The target is a beta-lactamase hydrolase-like protein from Alphaproteobacteria.

Target sequence: MTPKTLCDQMAVSPQLTPEGVLDAARQGYRSIINNRPDGEEPGQPTSHEIGAAARAAGMEYVHIPIVPGQLSDEQIAAFEKALNTLPKPVLGYCKSGMRASTLWALCRCGELGAEKALQSAAEAGYDLSPLRPRLEARAG

Starting antibody Fv, numbered sequentially along each chain: VH: QVQLQQSGPDVVRPGVSVKISCKGSGYFPNFERMHWVKQSHAKSLEWIGVINIKTGIVKYNQKFKGKAAITVDKSSSTAYLELARLTSEDSAIYYCASADPSTAMEYWGQGTSVTVSS VL: DIVLTQSPATLSVTPGDSVSLSCRASQTITTGLHWYQQKSHESPRLLIKYANRSESGIPSRFSGSGSGTDFTLSINSVETEDFGMYFCQQSFILPRTFGAGTKLELK

Co-folded model of the target and the binder:
């Protein structure tokens, strides 16, 4: 699997398989954050399955599920706590990587500024431009 | 305890400028943002803008562009609000308020009254 | 800009009454709404952040609720020190904006 780098300490990916988790460990990732609720698609690996694979490969694992369109301030705070405490580098994932990228930008735009957060996401392949007003408010 | 101490009240004539200071003191290891808020006669509150104290980058409410200039002196932990070419509409109480980047305005200065009188 | 409409403009109450103050946003702001108290001749004081999270040191009789566009500040058993102005404020997008306030006063 080929992660999309957001910064030195975080990358994102589409849905992982248990085999993809092992590959992430071999690539040097220390932690996984799963932003995908269980049961979004038939055959989707569960949080339990991915978490078991992560721990078996010596990585920390956190599940912070985000329903598309239903992002709360509590979930942003949980993601920020995870970014601050988990061993780095961190690999975040959801279906496409978009939810994980969104959470990263919201948590880091205060330090980076909204423009740099948008640029870093865009370079990783995620167009977060609709989020600009919210990133500007959180940055300032 | 975080404390924000503002400069004293000003009574000025129309057309001049005024510069208000807001000095942070106490326990400030993570103090990053200083907001400025205007409170006019009707008790209404208007957000003027915010400065990032580390970077000096300012975001303004568009309504106050050209009227307000927000600056900081990092060495003294003092933020400034300068108001240009004052009119009677600028008579108000001006507050500084601090927060880290992701929270509400937790700490407020005591306010600085500006009265524009002919 | 997001407009915050507070109602009523004035609440006249007797100490011991329980009251609710309303704040309505012109568009969804999720839970990006905060409540401030301002007593006569004082600076604003943060009461509730993010719709329902009490600031440290705020009496438990104050609580907040709501999300989206409709928000409520509740005061159970008003005390004499509670009289003053109450403002809501949104931090969802720039510029940050405030409601016009509700005055809580002795009947």
């Amino acid at each position: 699997m080929t992660p999309k780098t957001l910064c030195d300490q975080m990358a994102v990916s589409p849905q992982l398989t248990p085999e993809g988790v092992l590959d992430a460990a071999r690539q040097g990732y220390r932690s996984i954050i799963n932003n995908r609720p269980d049961g979004e698609e038939p055959g989707q690996p569960t949080s339990h399955e991915i978490g078991a694979a992560a721990r078996a490969a010596g990585m920390e694992y956190v599940h912070i599920p985000i329903v598309p369109g239903q992002l709360s301030d509590e979930q942003i705070a949980a993601f920020e706590k995870a970014l601050n405490t988990l061993p780095k580098p961190v690999l975040g994932y959801c279906k496409s990587g978009m939810r994980a990228s969104t959470l990263w930008a919201l948590c880091r735009c205060g330090e980076l500024g909204a423009e740099k957060a948008l640029q870093s996401a865009a370079e990783a392949g995620y167009d977060l431009s609709p989020l600009r007003p919210r990133l500007e408010a959180r940055a300032g | 305890q975080v404390q924000l101490q503002q400069s004293g009240p000003d009574v000025v004539r129309p057309g001049v400028s005024v510069k208000i200071s807001c000095k942070g003191s106490g326990y400030f290891p993570n103090f990053e943002r200083m907001h400025w808020v205007k409170q006019s006669h009707a008790k209404s509150l208007e957000w003027i803008g915010v400065i990032n104290i580390k970077t000096g980058i300012v975001k303004y409410n568009q309504k106050f562009k050209g009227k307000a200039a927000i600056t900081v002196d990092k060495s003294s932990s003092t933020a400034y609000l300068e108001l240009a070419r004052l009119t009677s509409e600028d008579s108000a109480i001006y507050y500084c308020a601090s927060a880290d980047p992701s929270t509400a305005m937790e700490y407020w200065g005591q306010g600085t009254s500006v009265t524009v009188s002919s | 800009d997001i407009v915050l409409t507070q109602s009523p403009a004035t609440l006249s109450v007797t100490p011991g009454d329980s009251v609710s103050l309303s704040c309505r946003a012109s568009q969804t702001i999720t839970t990006g709404l905060h409540w401030y108290q301002q007593k006569s001749h004082e600076s604003p004081r943060l009461l509730i952040k993010y719709a329902n999270r009490s600031e440290s040191g705020i009496p438990s009789r104050f609580s907040g609720s709501g999300s989206g566009t409709d928000f409520t500040l509740s005061i159970n058993s008003v005390e004499t020190e509670d009289f003053g102005m109450y403002f809501c404020q949104q931090s969802f997008i720039l510029p940050r904006t405030f409601g016009a306030g509700t005055k809580l006063e002795l009947k």

All structures and binding outcomes here are predictions from modelled interfaces, not measurements.

## Mutant 1

Is VH Arg33Gly predicted to harm or help the complex?

Result: Harm. The swap removes a long, charged side chain from CDR-H1. Neither this mutant nor the starting design has a reliably modelled binding position, so contacts cannot explain the drop. The start remains the working design.

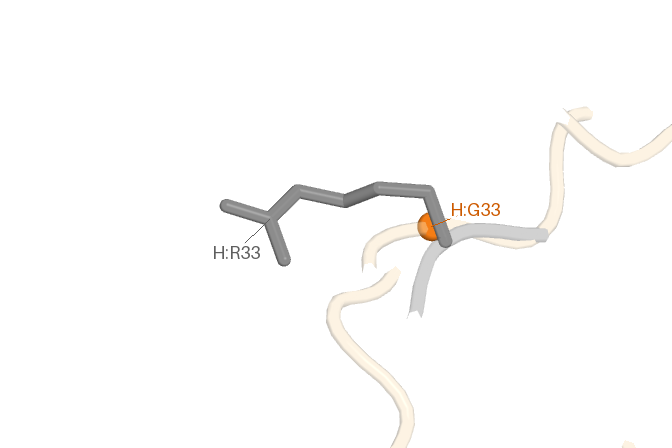
VH Arg33Gly, with the old binder laid onto the new pose and no target residue near enough to draw; close-ups show old side chains in gray, new ones in orange and target residues in blue. Dashes in these pictures mark polar contacts in a single prediction; only those that persist from model to model count as bonds in the text.

## Mutant 2

What is the expected effect of VL Gly32Arg/Ile93Gln on binding?

Result: Expected to diminish it. CDR-L1 gains bulk and charge while CDR-L3 trades a hydrophobic side chain for a polar one. The placement is still uncertain and offers no explanation. Neither swap is kept.

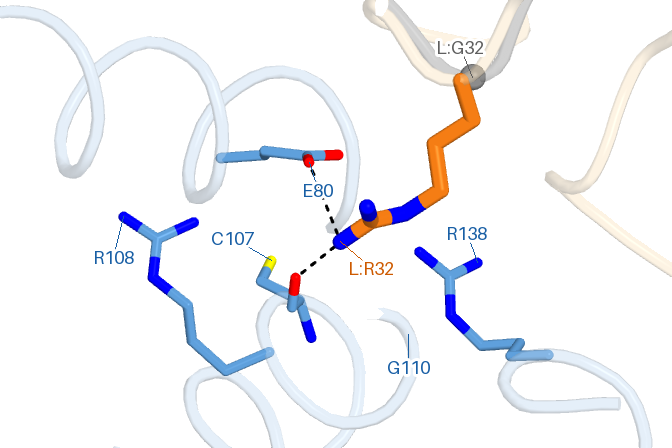
VL Gly32Arg, with the old binder laid onto the new pose, beside target Glu80, Cys107, Arg108, Gly110 and Arg138.

## Mutant 3

Is VL Phe92Tyr/Ile93Leu a help, a hindrance or neither?

Result: A predicted help. A credible complex now appears, with both CDR-L3 residues against a target helix: Tyr92 rests on target Arg134, and Leu93 on target Pro133 and Arg134. Proline's ring and arginine's hydrocarbon stem plausibly suit these side chains, though neither swap can be credited alone. This becomes the working design.

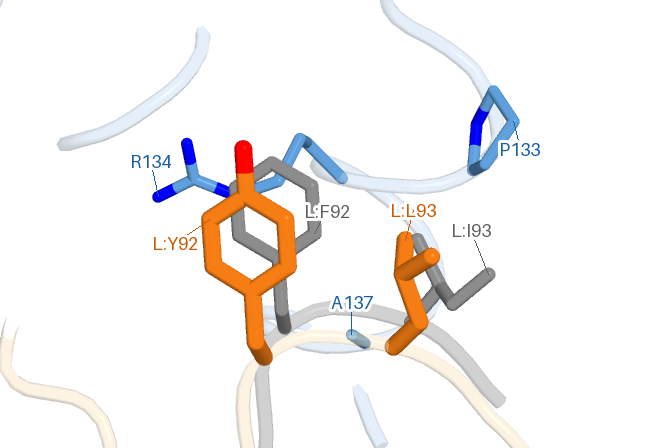
VL Phe92Tyr/Ile93Leu with target Pro133, Arg134 and Ala137.

## Mutant 4

Does the model find VL Tyr92Gly harmful or helpful?

Result: Very harmful. Glycine removes the ring that lay against target Arg134, and the complex loses its defined arrangement. Lost packing and a more flexible CDR-L3 are both likely contributors. Tyr92 stays.

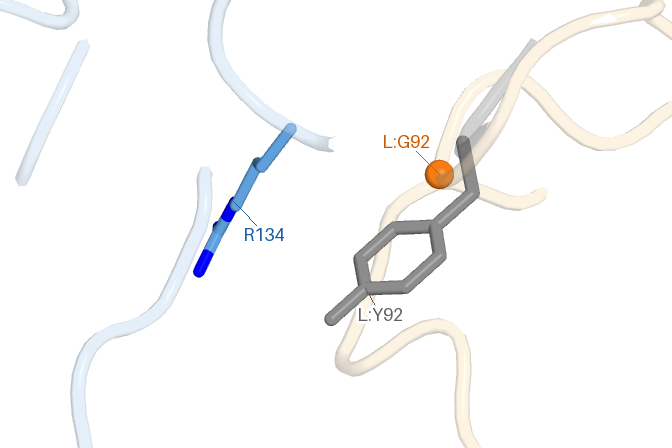
VL Tyr92Gly with target Arg134.

## Mutant 5

How is VL Thr30Asn/Tyr92Arg expected to affect binding?

Result: Expected to diminish it greatly. In the working design, Thr30 of CDR-L1 hydrogen-bonds to target Asp73 and Tyr92 lies against target Arg134. The mutant cannot be placed reliably. Asparagine may miss the hydroxyl's geometry, or the new arginine may repel the target's. Both swaps are dropped.

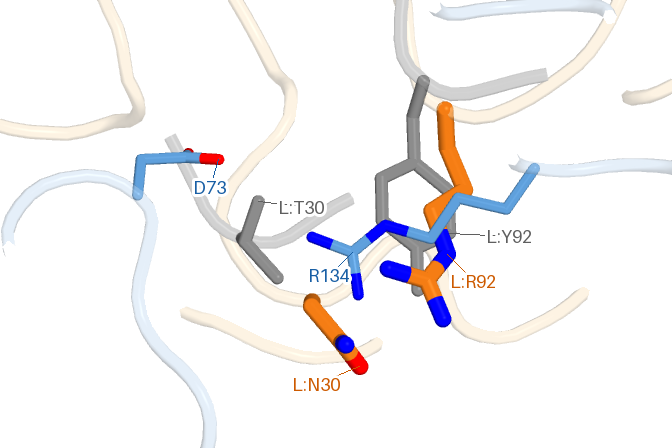
VL Thr30Asn/Tyr92Arg with target Asp73 and Arg134.

## Mutant 6

What is the verdict on VH Arg33Phe/His35Leu?

Result: A major predicted hindrance. In CDR-H1, Arg33 hydrogen-bonds to the backbone of target Gly110 and Ala139, while His35 just grazes target Gly140. Neither replacement side chain can hydrogen-bond, which may be why no dependable complex remains. The working design stands.

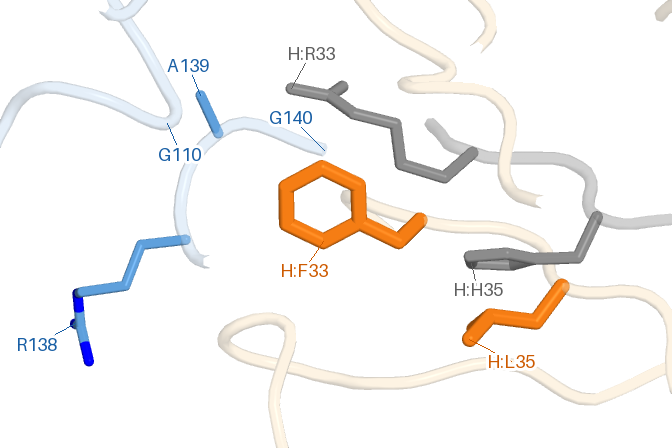
VH Arg33Phe/His35Leu with target Gly110, Arg138, Ala139 and Gly140.

## Mutant 7

Is VL Ser91Asn predicted to be harmful or helpful?

Result: Neither; roughly neutral. Both serine and asparagine at this CDR-L3 position only brush target Ala137, so little seems to depend on the choice. Ser91 stays.

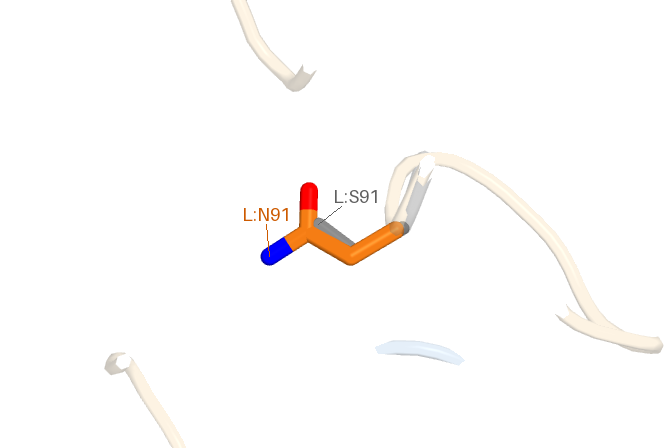
VL Ser91Asn, with no target residue near enough to draw.

## Mutant 8

What should VH Thr55Ala do to binding?

Result: It is expected to enhance it greatly. Thr55 in CDR-H2 has no consistent target contact, whereas Ala55 lightly touches target Gly110, Glu111, Leu112 and Gly113. VH Asn52 gains hydrogen bonds to the backbone of target Gly110 and Ala139, and VH Arg33 exchanges its bond to Gly110 for one to the backbone of target Arg138. The smaller side chain probably lets the loop settle closer. This becomes the working design.

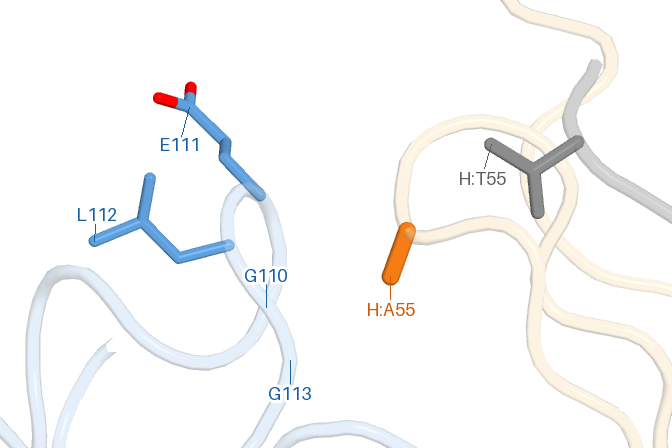
VH Thr55Ala, with the old binder laid onto the new pose, beside target Gly110, Glu111, Leu112 and Gly113.

## Mutant 9

Would VH Ala99Ser/Ala104Gly help, hinder or do neither?

Result: It is predicted to help. Neither CDR-H3 position keeps in contact with the target, before or after. Elsewhere, VH Arg33 now packs against target Gly140 and hydrogen-bonds to its backbone, and the VL Tyr92 backbone gains a hydrogen bond to target Arg134. The effect appears indirect, perhaps through loop shape. The pair joins the working design.

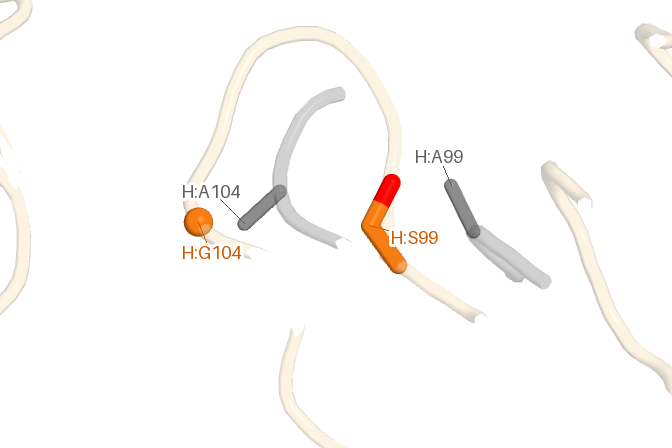
VH Ala99Ser/Ala104Gly, with no target residue near enough to draw.

## Mutant 10

Is VH Arg33Trp, together with VL Arg53Met, harmful or helpful in the model?

Result: Very harmful. The mutant has no trustworthy placement. Tryptophan probably cannot reproduce Arg33's bonds to the backbone of target Arg138 and Gly140. Arg53 in CDR-L2 only skims target Glu74, making it the less likely cause, although some charge attraction may be lost too. Both arginines stay.

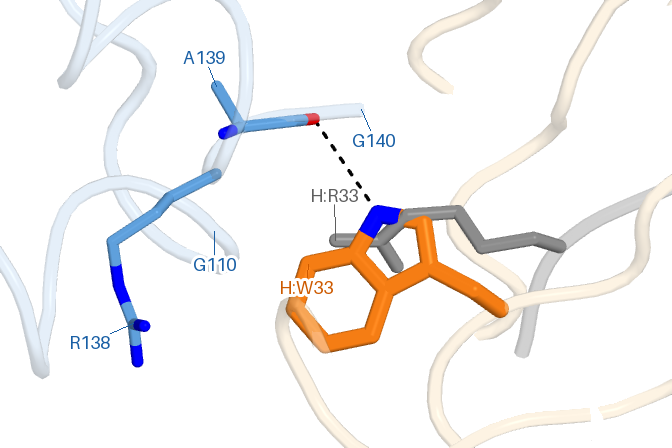
VH Arg33Trp with target Gly110, Arg138, Ala139 and Gly140.

## Mutant 11

What effect is expected from VH Ile57Leu with VL Thr31His?

Result: Much weaker predicted binding. Thr31 in CDR-L1 hydrogen-bonds to target Asp73 through both side chain and backbone; histidine merely grazes it, perhaps being too bulky to fit. In CDR-H2, Ile57 brushes target Gly113 and Ala139, but leucine reaches only Gly113. VH Arg33 also stops packing against target Gly140. Either swap could contribute, and neither is kept.

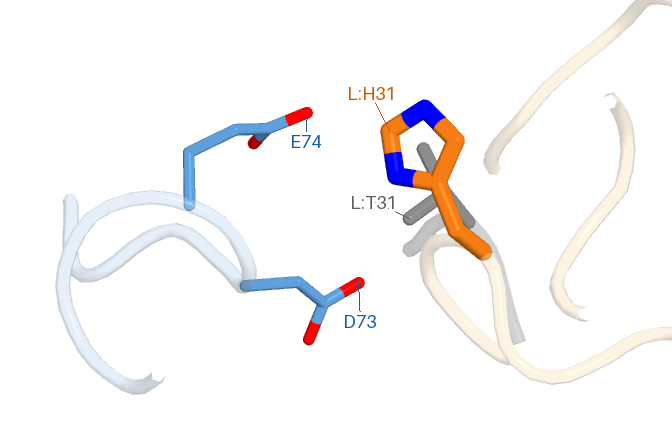
VL Thr31His with target Asp73 and Glu74.

## Mutant 12

Is VH Asn52Gln with VL Tyr92Gln a help or a hindrance?

Result: A large predicted hindrance, leaving no well-defined complex. Glutamine's extra carbon may misplace the amide that bonds Asn52 to the backbone of target Gly110 and Ala139. At VL 92, it removes the ring resting on target Arg134. The two effects cannot be separated, and the working design is unchanged.

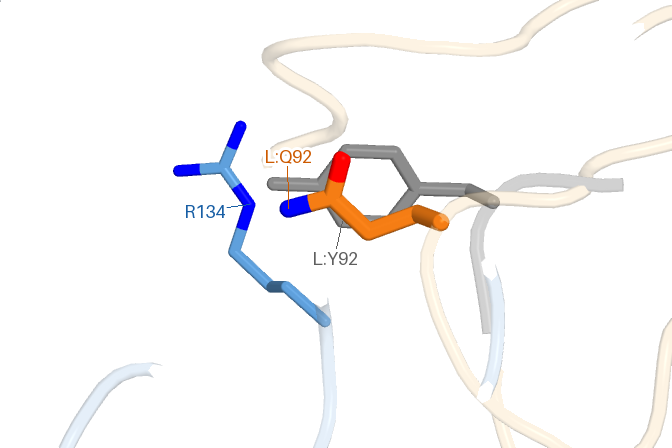
VL Tyr92Gln with target Arg134.

## Mutant 13

Is VL Leu93Phe predicted to harm or help?

Result: Harm, by a wide margin. Phenylalanine keeps leucine's contact with target Pro133 but loses Arg134. The VL Tyr92 backbone bond to Arg134 also goes, as do the bonds from VL Thr30 and the VL Thr31 backbone to target Asp73. New packing of VL Tyr50 against Asp73 does not compensate. The larger ring seems to shift VL out of position. Leu93 stays.

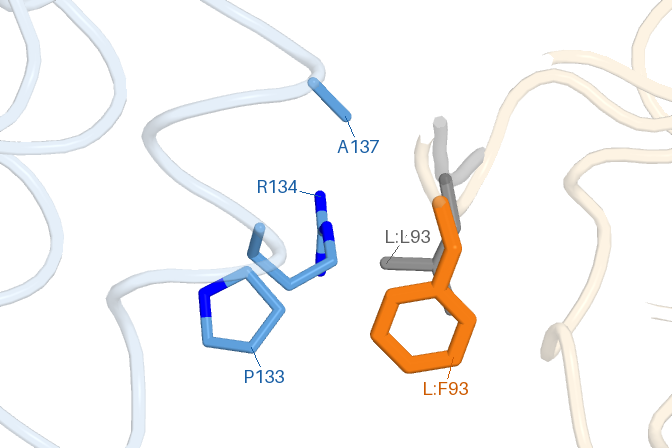
VL Leu93Phe with target Pro133, Arg134 and Ala137.

## Mutant 14

How is binding expected to respond to VH Ile57Thr?

Result: Expected to diminish sharply. The smaller, polar threonine loses isoleucine's light contacts with target Gly113 and Ala139. VH Arg33 leaves target Arg138 and Gly140, bonding instead to the backbone of target Gly110 and Ala139. Isoleucine may therefore help seat VH despite touching so little. It is retained.

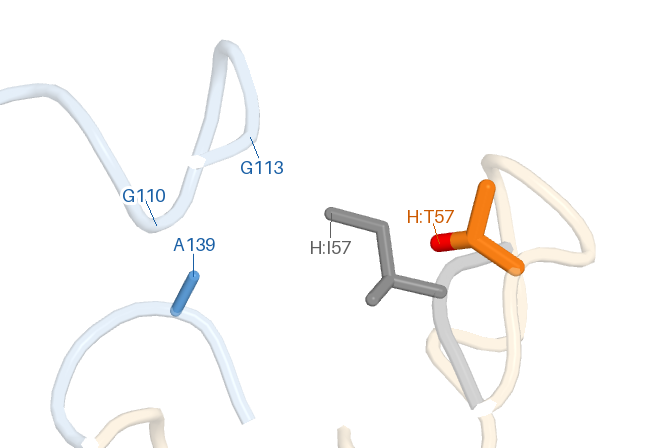
VH Ile57Thr with target Gly110, Gly113 and Ala139.

## What the target wants

The best design is mutant 9, carrying VH Thr55Ala/Ala99Ser/Ala104Gly and VL Phe92Tyr/Ile93Leu. Its interface is modelled with confidence, and its predicted binding is far better than the start's.

Final sequence: VH: QVQLQQSGPDVVRPGVSVKISCKGSGYFPNFERMHWVKQSHAKSLEWIGVINIKAGIVKYNQKFKGKAAITVDKSSSTAYLELARLTSEDSAIYYCASSDPSTGMEYWGQGTSVTVSS VL: DIVLTQSPATLSVTPGDSVSLSCRASQTITTGLHWYQQKSHESPRLLIKYANRSESGIPSRFSGSGSGTDFTLSINSVETEDFGMYFCQQSYLLPRTFGAGTKLELK

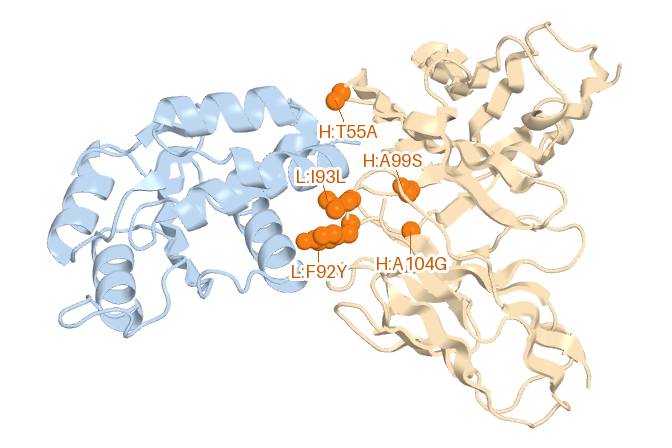
The whole final complex, with the target pale blue, the binder pale orange and side chains that differ from the start as orange spheres.

The predictions favor hydrogen-bond donors facing the target's exposed backbone: VH Arg33 for Arg138 and Gly140, VH Asn52 for Gly110 and Ala139, and VL Arg96 for Ala137 and Gly140. Nearby, they favor a small residue at VH 55 and isoleucine at VH 57, with the Ser99/Gly104 pair apparently helping indirectly.

Along the target helix, they favor aromatic VL Tyr92 on Arg134 and aliphatic VL Leu93 on Pro133 and Arg134. The small hydroxyl side chains of VL Thr30 and Thr31 hold target Asp73. Other modelled contacts, untested by swaps like that of VL Arg96, are VL Leu94 against target Glu136 and Ala137, VH Val50 against target Gly140, and a salt bridge from VH Lys59 to target Glu136.

The predictions argue against removing the ring at VL 92, adding one at VL 93, or putting threonine at VH 55 or 57. With less certainty, since the swaps were paired or the placement unclear, they also discourage replacing VH Arg33, lengthening VH Asn52 or enlarging either threonine that meets target Asp73.